The binder covers a mixed surface on its target, a DUF4440 domain-containing protein from Comamonadaceae. A patch of aromatic and aliphatic side chains forms the middle of the site, and helices and loops bearing charged residues surround it. The binder is a minibinder of 66 residues with two helices.

Target sequence: MHKELVELRSGWYEAYIKGDVTRLATIEGPEFIVVGPHGVEEPSKRLNGISEAVKAGRWFPHGSQAVDESLSWQAISPDVVIAFGVGQIETPRGMGSTVKFTELWKRASINWQVVHLHYSELAP

Starting binder: NDEFGFFFFLPHILYKNYIRDLERRLAARGGDDSEESRELRRLLREAREDYRGAREFYEDWVRRNQ

At the outset, helix 1 lays F9, P11 and L14 against the patch, which includes target W59, F60 and I89. Helix 2 sets F57 and W61 against the target helix carrying G49, E52 and A53. Below, residues belong to the binder unless assigned to the target.

All structures and outcomes here are predictions, with no measured affinity behind them. Each step alters the reference, meaning the best design so far, and is compared with it.

## Step 1: A54F

A54F, in helix 2, is predicted to stabilize the complex. Alanine only grazes target R58, whereas phenylalanine rests against it, a common pairing of ring and arginine. The binder also shifts, bringing F7 onto target K45 and R46 and moving F8 from target L117 and Y119 to A53, so the benefit may not be purely local. F54 enters the reference.

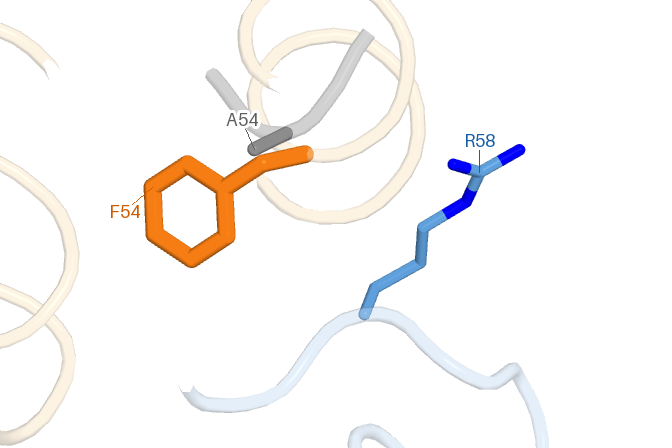
A54F beside target R58, with the old side chain in gray, the new one in orange and the target in blue. Here and below, any dashes link polar atoms that lie close in one sampled model; the discussion ignores those that don't recur across predictions.

## Step 2: P11I and R24L

Together, P11I and R24L in helix 1 are predicted to destabilize the complex severely. P11 sits against target W59 and F60, while R24 has no lasting partner. The variant cannot be placed reliably on the target, so its contacts are unknown. Loss of the proline is the likelier cause, though the pair does not establish this. Neither substitution is kept.

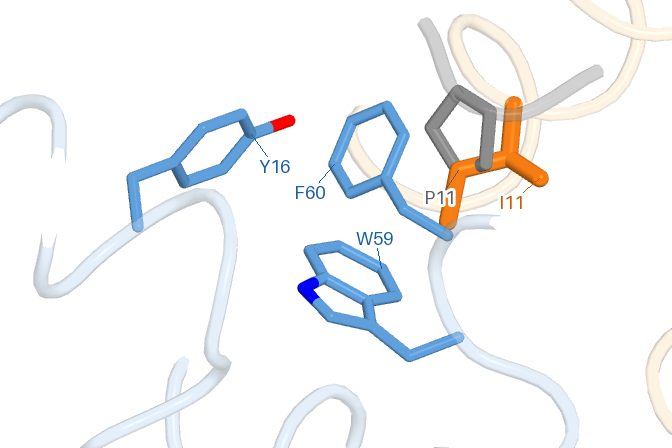
P11I laid onto the earlier design's pose, with target Y16, W59 and F60.

## Step 3: Y18M

The helix 1 substitution Y18M is predicted to stabilize the complex. Tyrosine leans on target R93. Methionine keeps that contact, reaches target T91 and forms a hydrogen bond between its own backbone and that of target M95. Nearby, D21 also bonds to the backbone of target M95. A slimmer, flexible side chain plausibly lets the helix settle against this strand. M18 is carried forward.

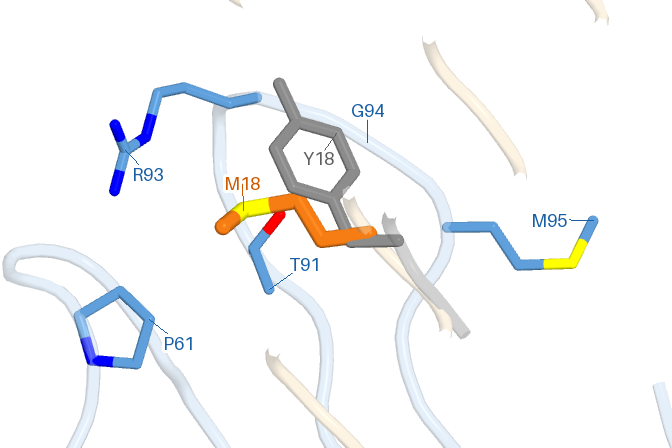
Y18M among target P61, T91, R93, G94 and M95.

## Step 4: F57E and N65Y

A large destabilization is predicted when F57E and N65Y are combined in helix 2. Glutamate stays against target A53, A56 and R58 but loses the ring's contact with target E52, whose charge may repel it. Tyrosine only brushes target E42 and K45, giving up the backbone hydrogen bond between N65 and target K45. Either loss could matter, and the reference stands.

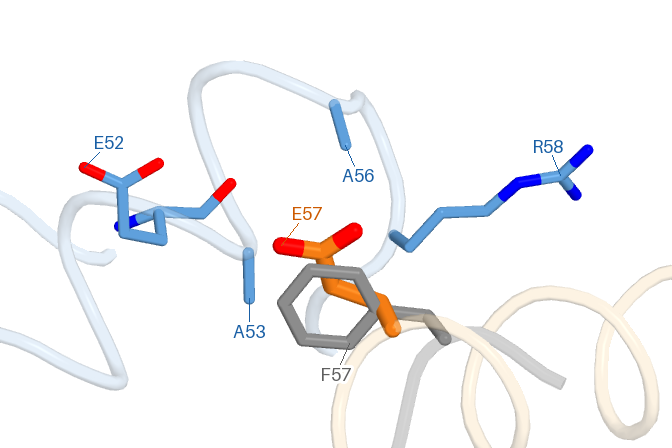
F57E with target E52, A53, A56 and R58.

## Step 5: Y15E and N65M

Pairing Y15E in helix 1 with N65M in helix 2 is predicted to destabilize the complex greatly. Y15 hydrogen-bonds to the backbone of target W59 and lies against target P61; glutamate trades both for a salt bridge with target R93. Methionine still touches target K45 but lacks the hydrogen bond, and the binder shifts. The new charge pair apparently cannot offset these changes, and both substitutions are dropped.

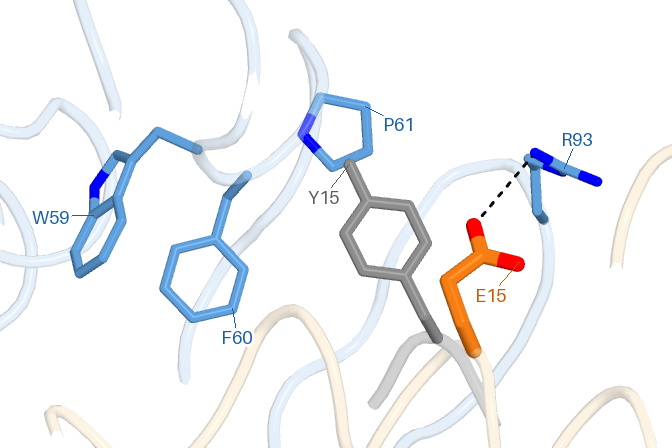
Y15E with target W59, F60, P61 and R93.

## Step 6: L14V

Shortening a helix 1 side chain with L14V is predicted to stabilize the complex. Leucine contacts target F60, P61, I89, T91 and G96, of which valine retains F60, P61 and I89. Meanwhile F7 gains target W59 and Y15 gains target F60. The smaller residue may let its neighbours sit closer to the aromatic patch. V14 joins the reference.

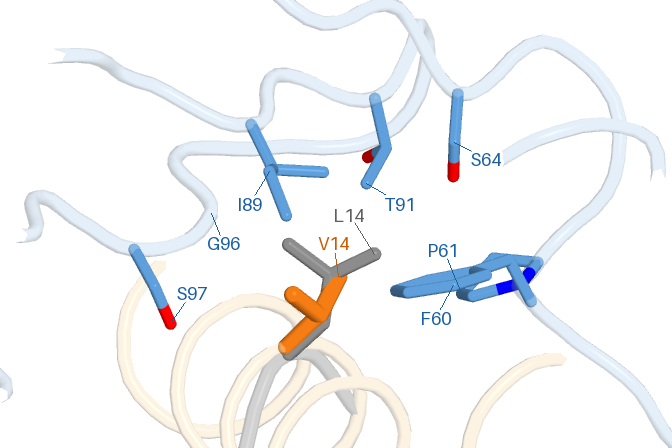
L14V facing target F60, P61, I89, T91 and G96.

## Step 7: F4W

F4W, near the start of helix 1, leaves predicted stability about the same. Phenylalanine scarcely reaches target H38, and tryptophan finds no steady partner, so the larger ring seems to have nothing to cover. The reference keeps F4.

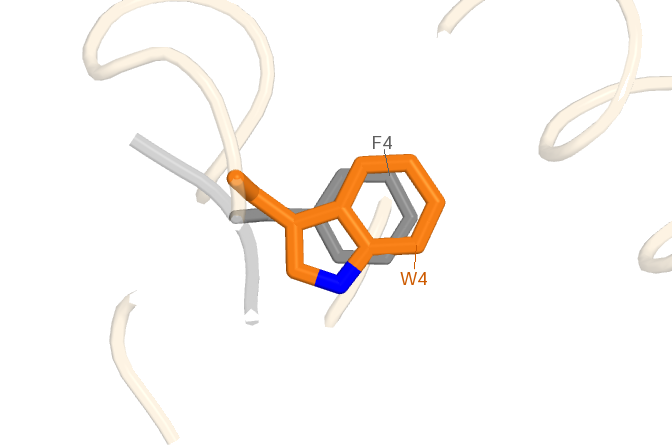
F4W, with no target residue close enough to be drawn.

## Step 8: F8L

Little change in stability is predicted for F8L in helix 1. Leucine loses the ring's contact with target A53 but stays on target W59, suggesting that an aliphatic side chain suffices here. The substitution is not adopted.

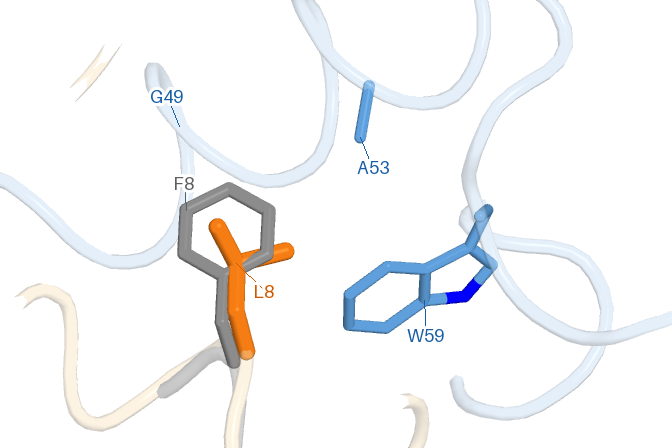
F8L with target G49, A53 and W59.

## Step 9: F4N and F6Y

F4N and F6Y, both in helix 1, are together predicted to stabilize the complex. Position 4 exchanges a glancing touch on target H38 for contact with target K45. Position 6 gives up a backbone hydrogen bond to target H38 and contact with target E42, and now lies along target H38, G39 and E41. More polar side chains may suit this charged rim, but this step cannot divide the credit. Both are carried forward.

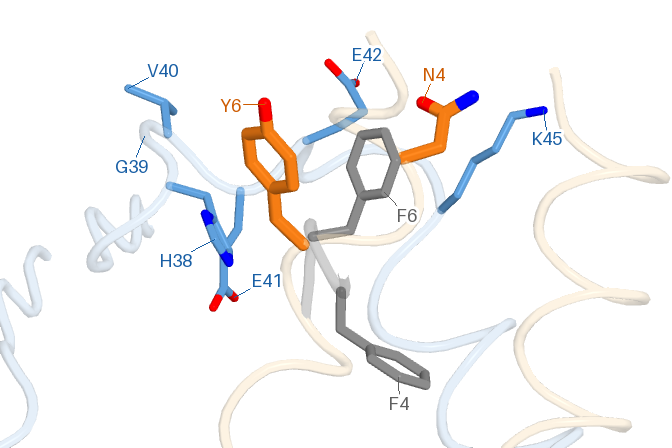
F6Y and F4N beside the target loop from H38 to K45.

## Step 10: Y15W and F57R

Y15W in helix 1, combined with F57R in helix 2, is predicted to destabilize the complex strongly. Tryptophan preserves the hydrogen bond to the backbone of target W59 and the contact with target P61, but exchanges target F60 for R93. Arginine loses target E52, A53 and A56 and puts a positive charge beside target R58. Lost packing and repulsion offer a plausible explanation, although the bulkier W15 may contribute. Neither is retained.

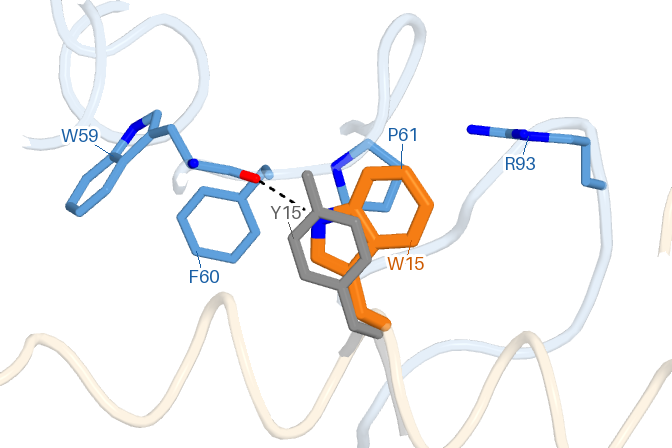
Y15W with target W59, F60, P61 and R93.

## Step 11: Y6F

The reversal Y6F is predicted neither to stabilize nor to destabilize the complex appreciably. Both rings lie on target H38, G39 and E41, so the hydroxyl appears dispensable. This points to F4N as the useful substitution in step 9. Yet N4 loses target K45 here without evident cost, so that contact does not explain the benefit. Y6 stays.

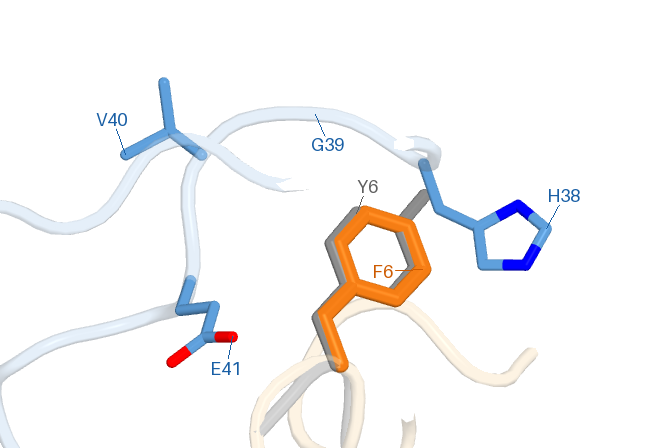
Y6F against target H38, G39, V40 and E41.

## Step 12: F9Y and D21N

With F9Y and D21N in helix 1, predicted stability is essentially unchanged. Tyrosine keeps the ring's contacts with target P37, H38 and Y119 and adds a hydrogen bond to target E121, while N17 loses its own bond to that glutamate. N21 touches target G94 instead of bonding to the backbone of target M95. Gains and losses may cancel, and the reference is unaltered.

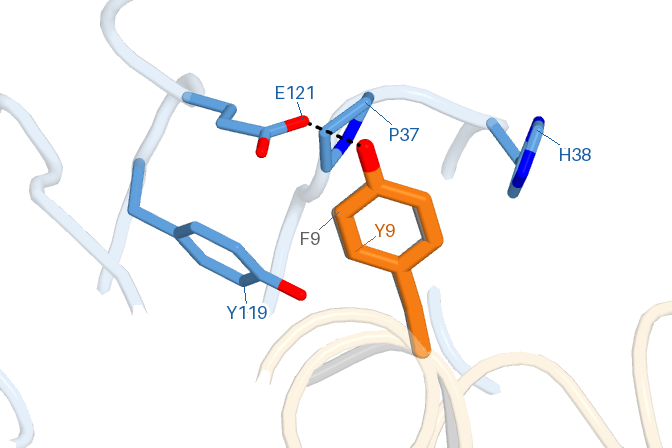
F9Y with target P37, H38, Y119 and E121.

## Step 13: L43D and F54I

The helix 2 pair L43D and F54I is predicted to destabilize the complex. Aspartate keeps leucine's contact with target R93 and adds a salt bridge. Isoleucine rests on target R58, which F54 by now only skims. These local changes look harmless, but F8 loses its contact with target W59, and Y15 its hydrogen bond to the same residue. The cost may therefore be indirect. The pair is set aside.

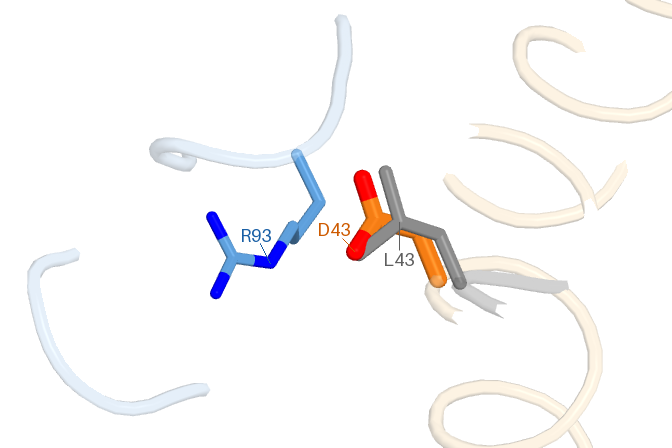
L43D beside target R93.

## Step 14: V14M

Lengthening position 14 through V14M is predicted to destabilize the complex. Methionine retains target F60, P61 and I89, swaps target G96 for T91 and adds a backbone hydrogen bond with target S97. However, F7 leaves target W59 and L10 leaves target F60. As with leucine, a longer side chain seems to reach farther at its neighbours' expense. Valine remains.

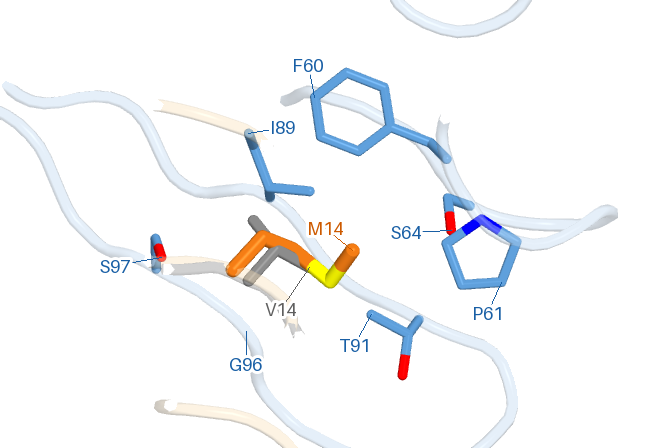
V14M among target F60, P61, I89, T91, G96 and S97.

## Step 15: P11M

On its own, P11M in helix 1 is predicted to destabilize the complex severely. Methionine touches target W59 and F60 just as proline does, although F7 loses target W59 and F9 loses target Y119. The local contacts do not explain so large a penalty. Proline's compact ring or its constraint on the backbone may position this part of the binder, which would also fit the result with isoleucine in step 2. P11 is retained.

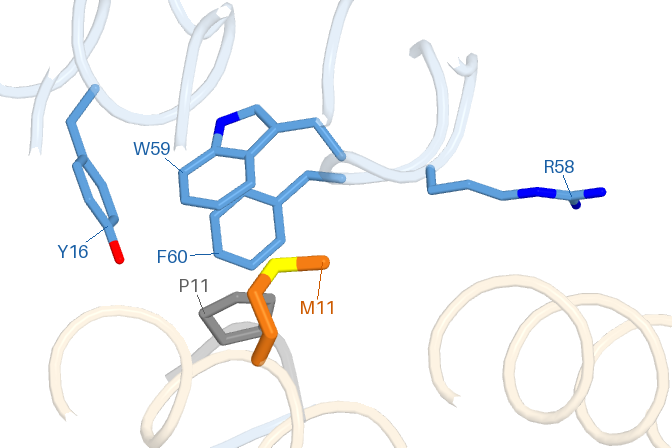
P11M with target Y16, R58, W59 and F60.

## Step 16: Y6G and L43D

Combining Y6G in helix 1 with L43D in helix 2 has little predicted effect on stability. Glycine gives up the ring's packing and only grazes target E41. Aspartate, like leucine, touches target R93, this time without a salt bridge. Unless the effects cancel, both positions are tolerant, which casts suspicion on F54I in step 13 without isolating it. The reference stands.

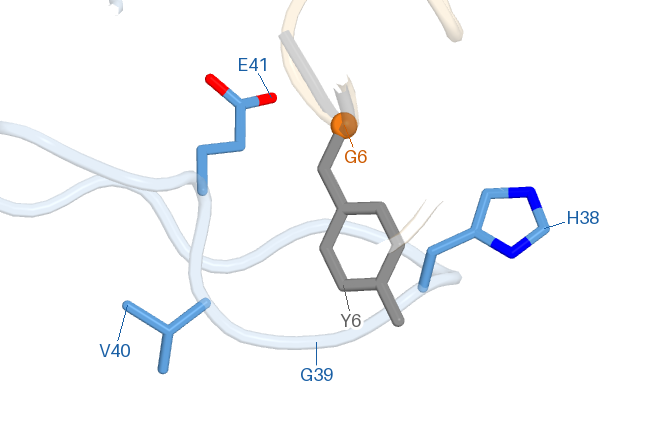
Y6G beside target H38, G39, V40 and E41.

## Step 17: E46D

The complex is predicted to be about as stable with E46D in helix 2 as without it. Either acidic side chain makes only marginal contact with target R93, so shortening it changes little. E46 stays.

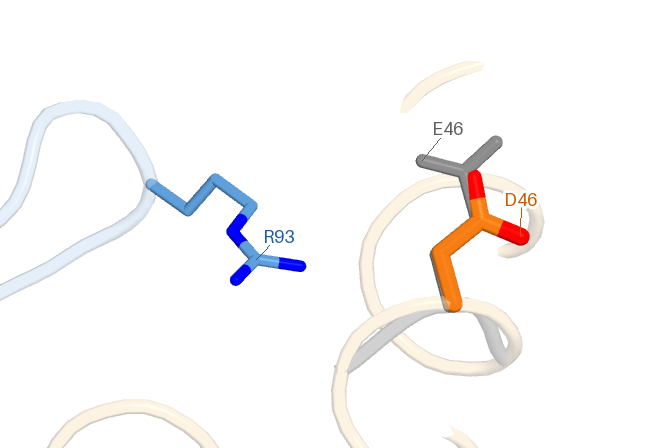
E46D near target R93.

## Step 18: Y6L

Y6L is predicted to leave stability much as it is. Leucine covers target H38, G39 and E41 as tyrosine does, again suggesting that this loop has no need of an aromatic partner. The substitution is not taken up.

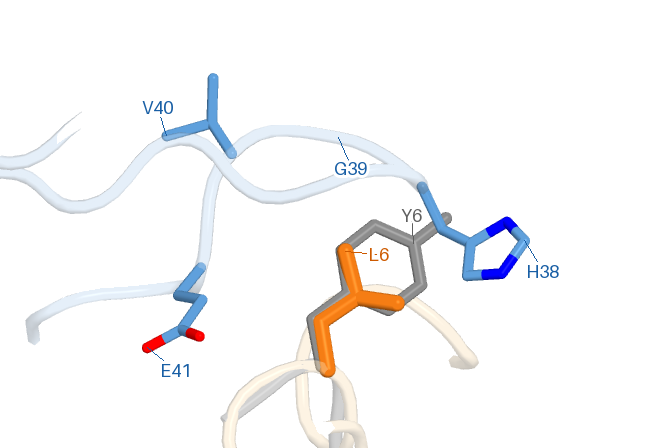
Y6L against target H38, G39, V40 and E41.

## The final design and what the target favors

The best design is the reference reached in step 9, carrying F4N, F6Y, L14V, Y18M and A54F. Its complex is predicted to be far more stable than the starting one, and its interface is modelled with confidence.

Final binder: NDENGYFFFLPHIVYKNMIRDLERRLAARGGDDSEESRELRRLLREAREDYRGFREFYEDWVRRNQ

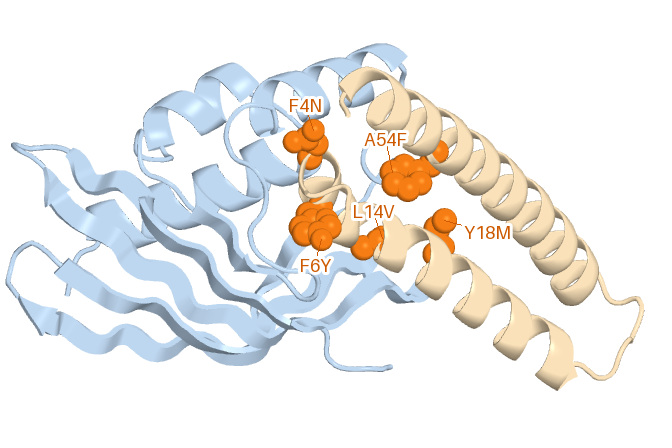
The whole final complex, with the target in pale blue, the binder in pale orange and the side chains that differ from the start as orange spheres.

The predictions favor a close hydrophobic fit over target W59, F60, P61 and I89, supplied by F7, L10, P11, V14 and Y15. The clearest preferences are for proline over methionine at position 11 and for compact valine over leucine or methionine at 14. Flexible methionine is preferred to tyrosine at 18, beside target T91 and R93, and phenylalanine to alanine at 54, near target R58.

The predictions also favor keeping Y15 with its hydrogen bond, F57 against the target helix and N65 at target K45, although these positions change only in pairs. Every variant with a charge at 15 or 57 fares far worse, so such charges are best avoided.

The rim is more forgiving. Small, polar asparagine appears preferable to an aromatic residue at position 4, position 6 accepts varied side chains, and leucine can serve at 8. New salt bridges to target R93 from positions 15 and 43 do not rescue the variants that carry them. Overall, the predictions favor side chains that preserve their neighbours' fit on the aromatic patch over those that add a contact while disturbing it.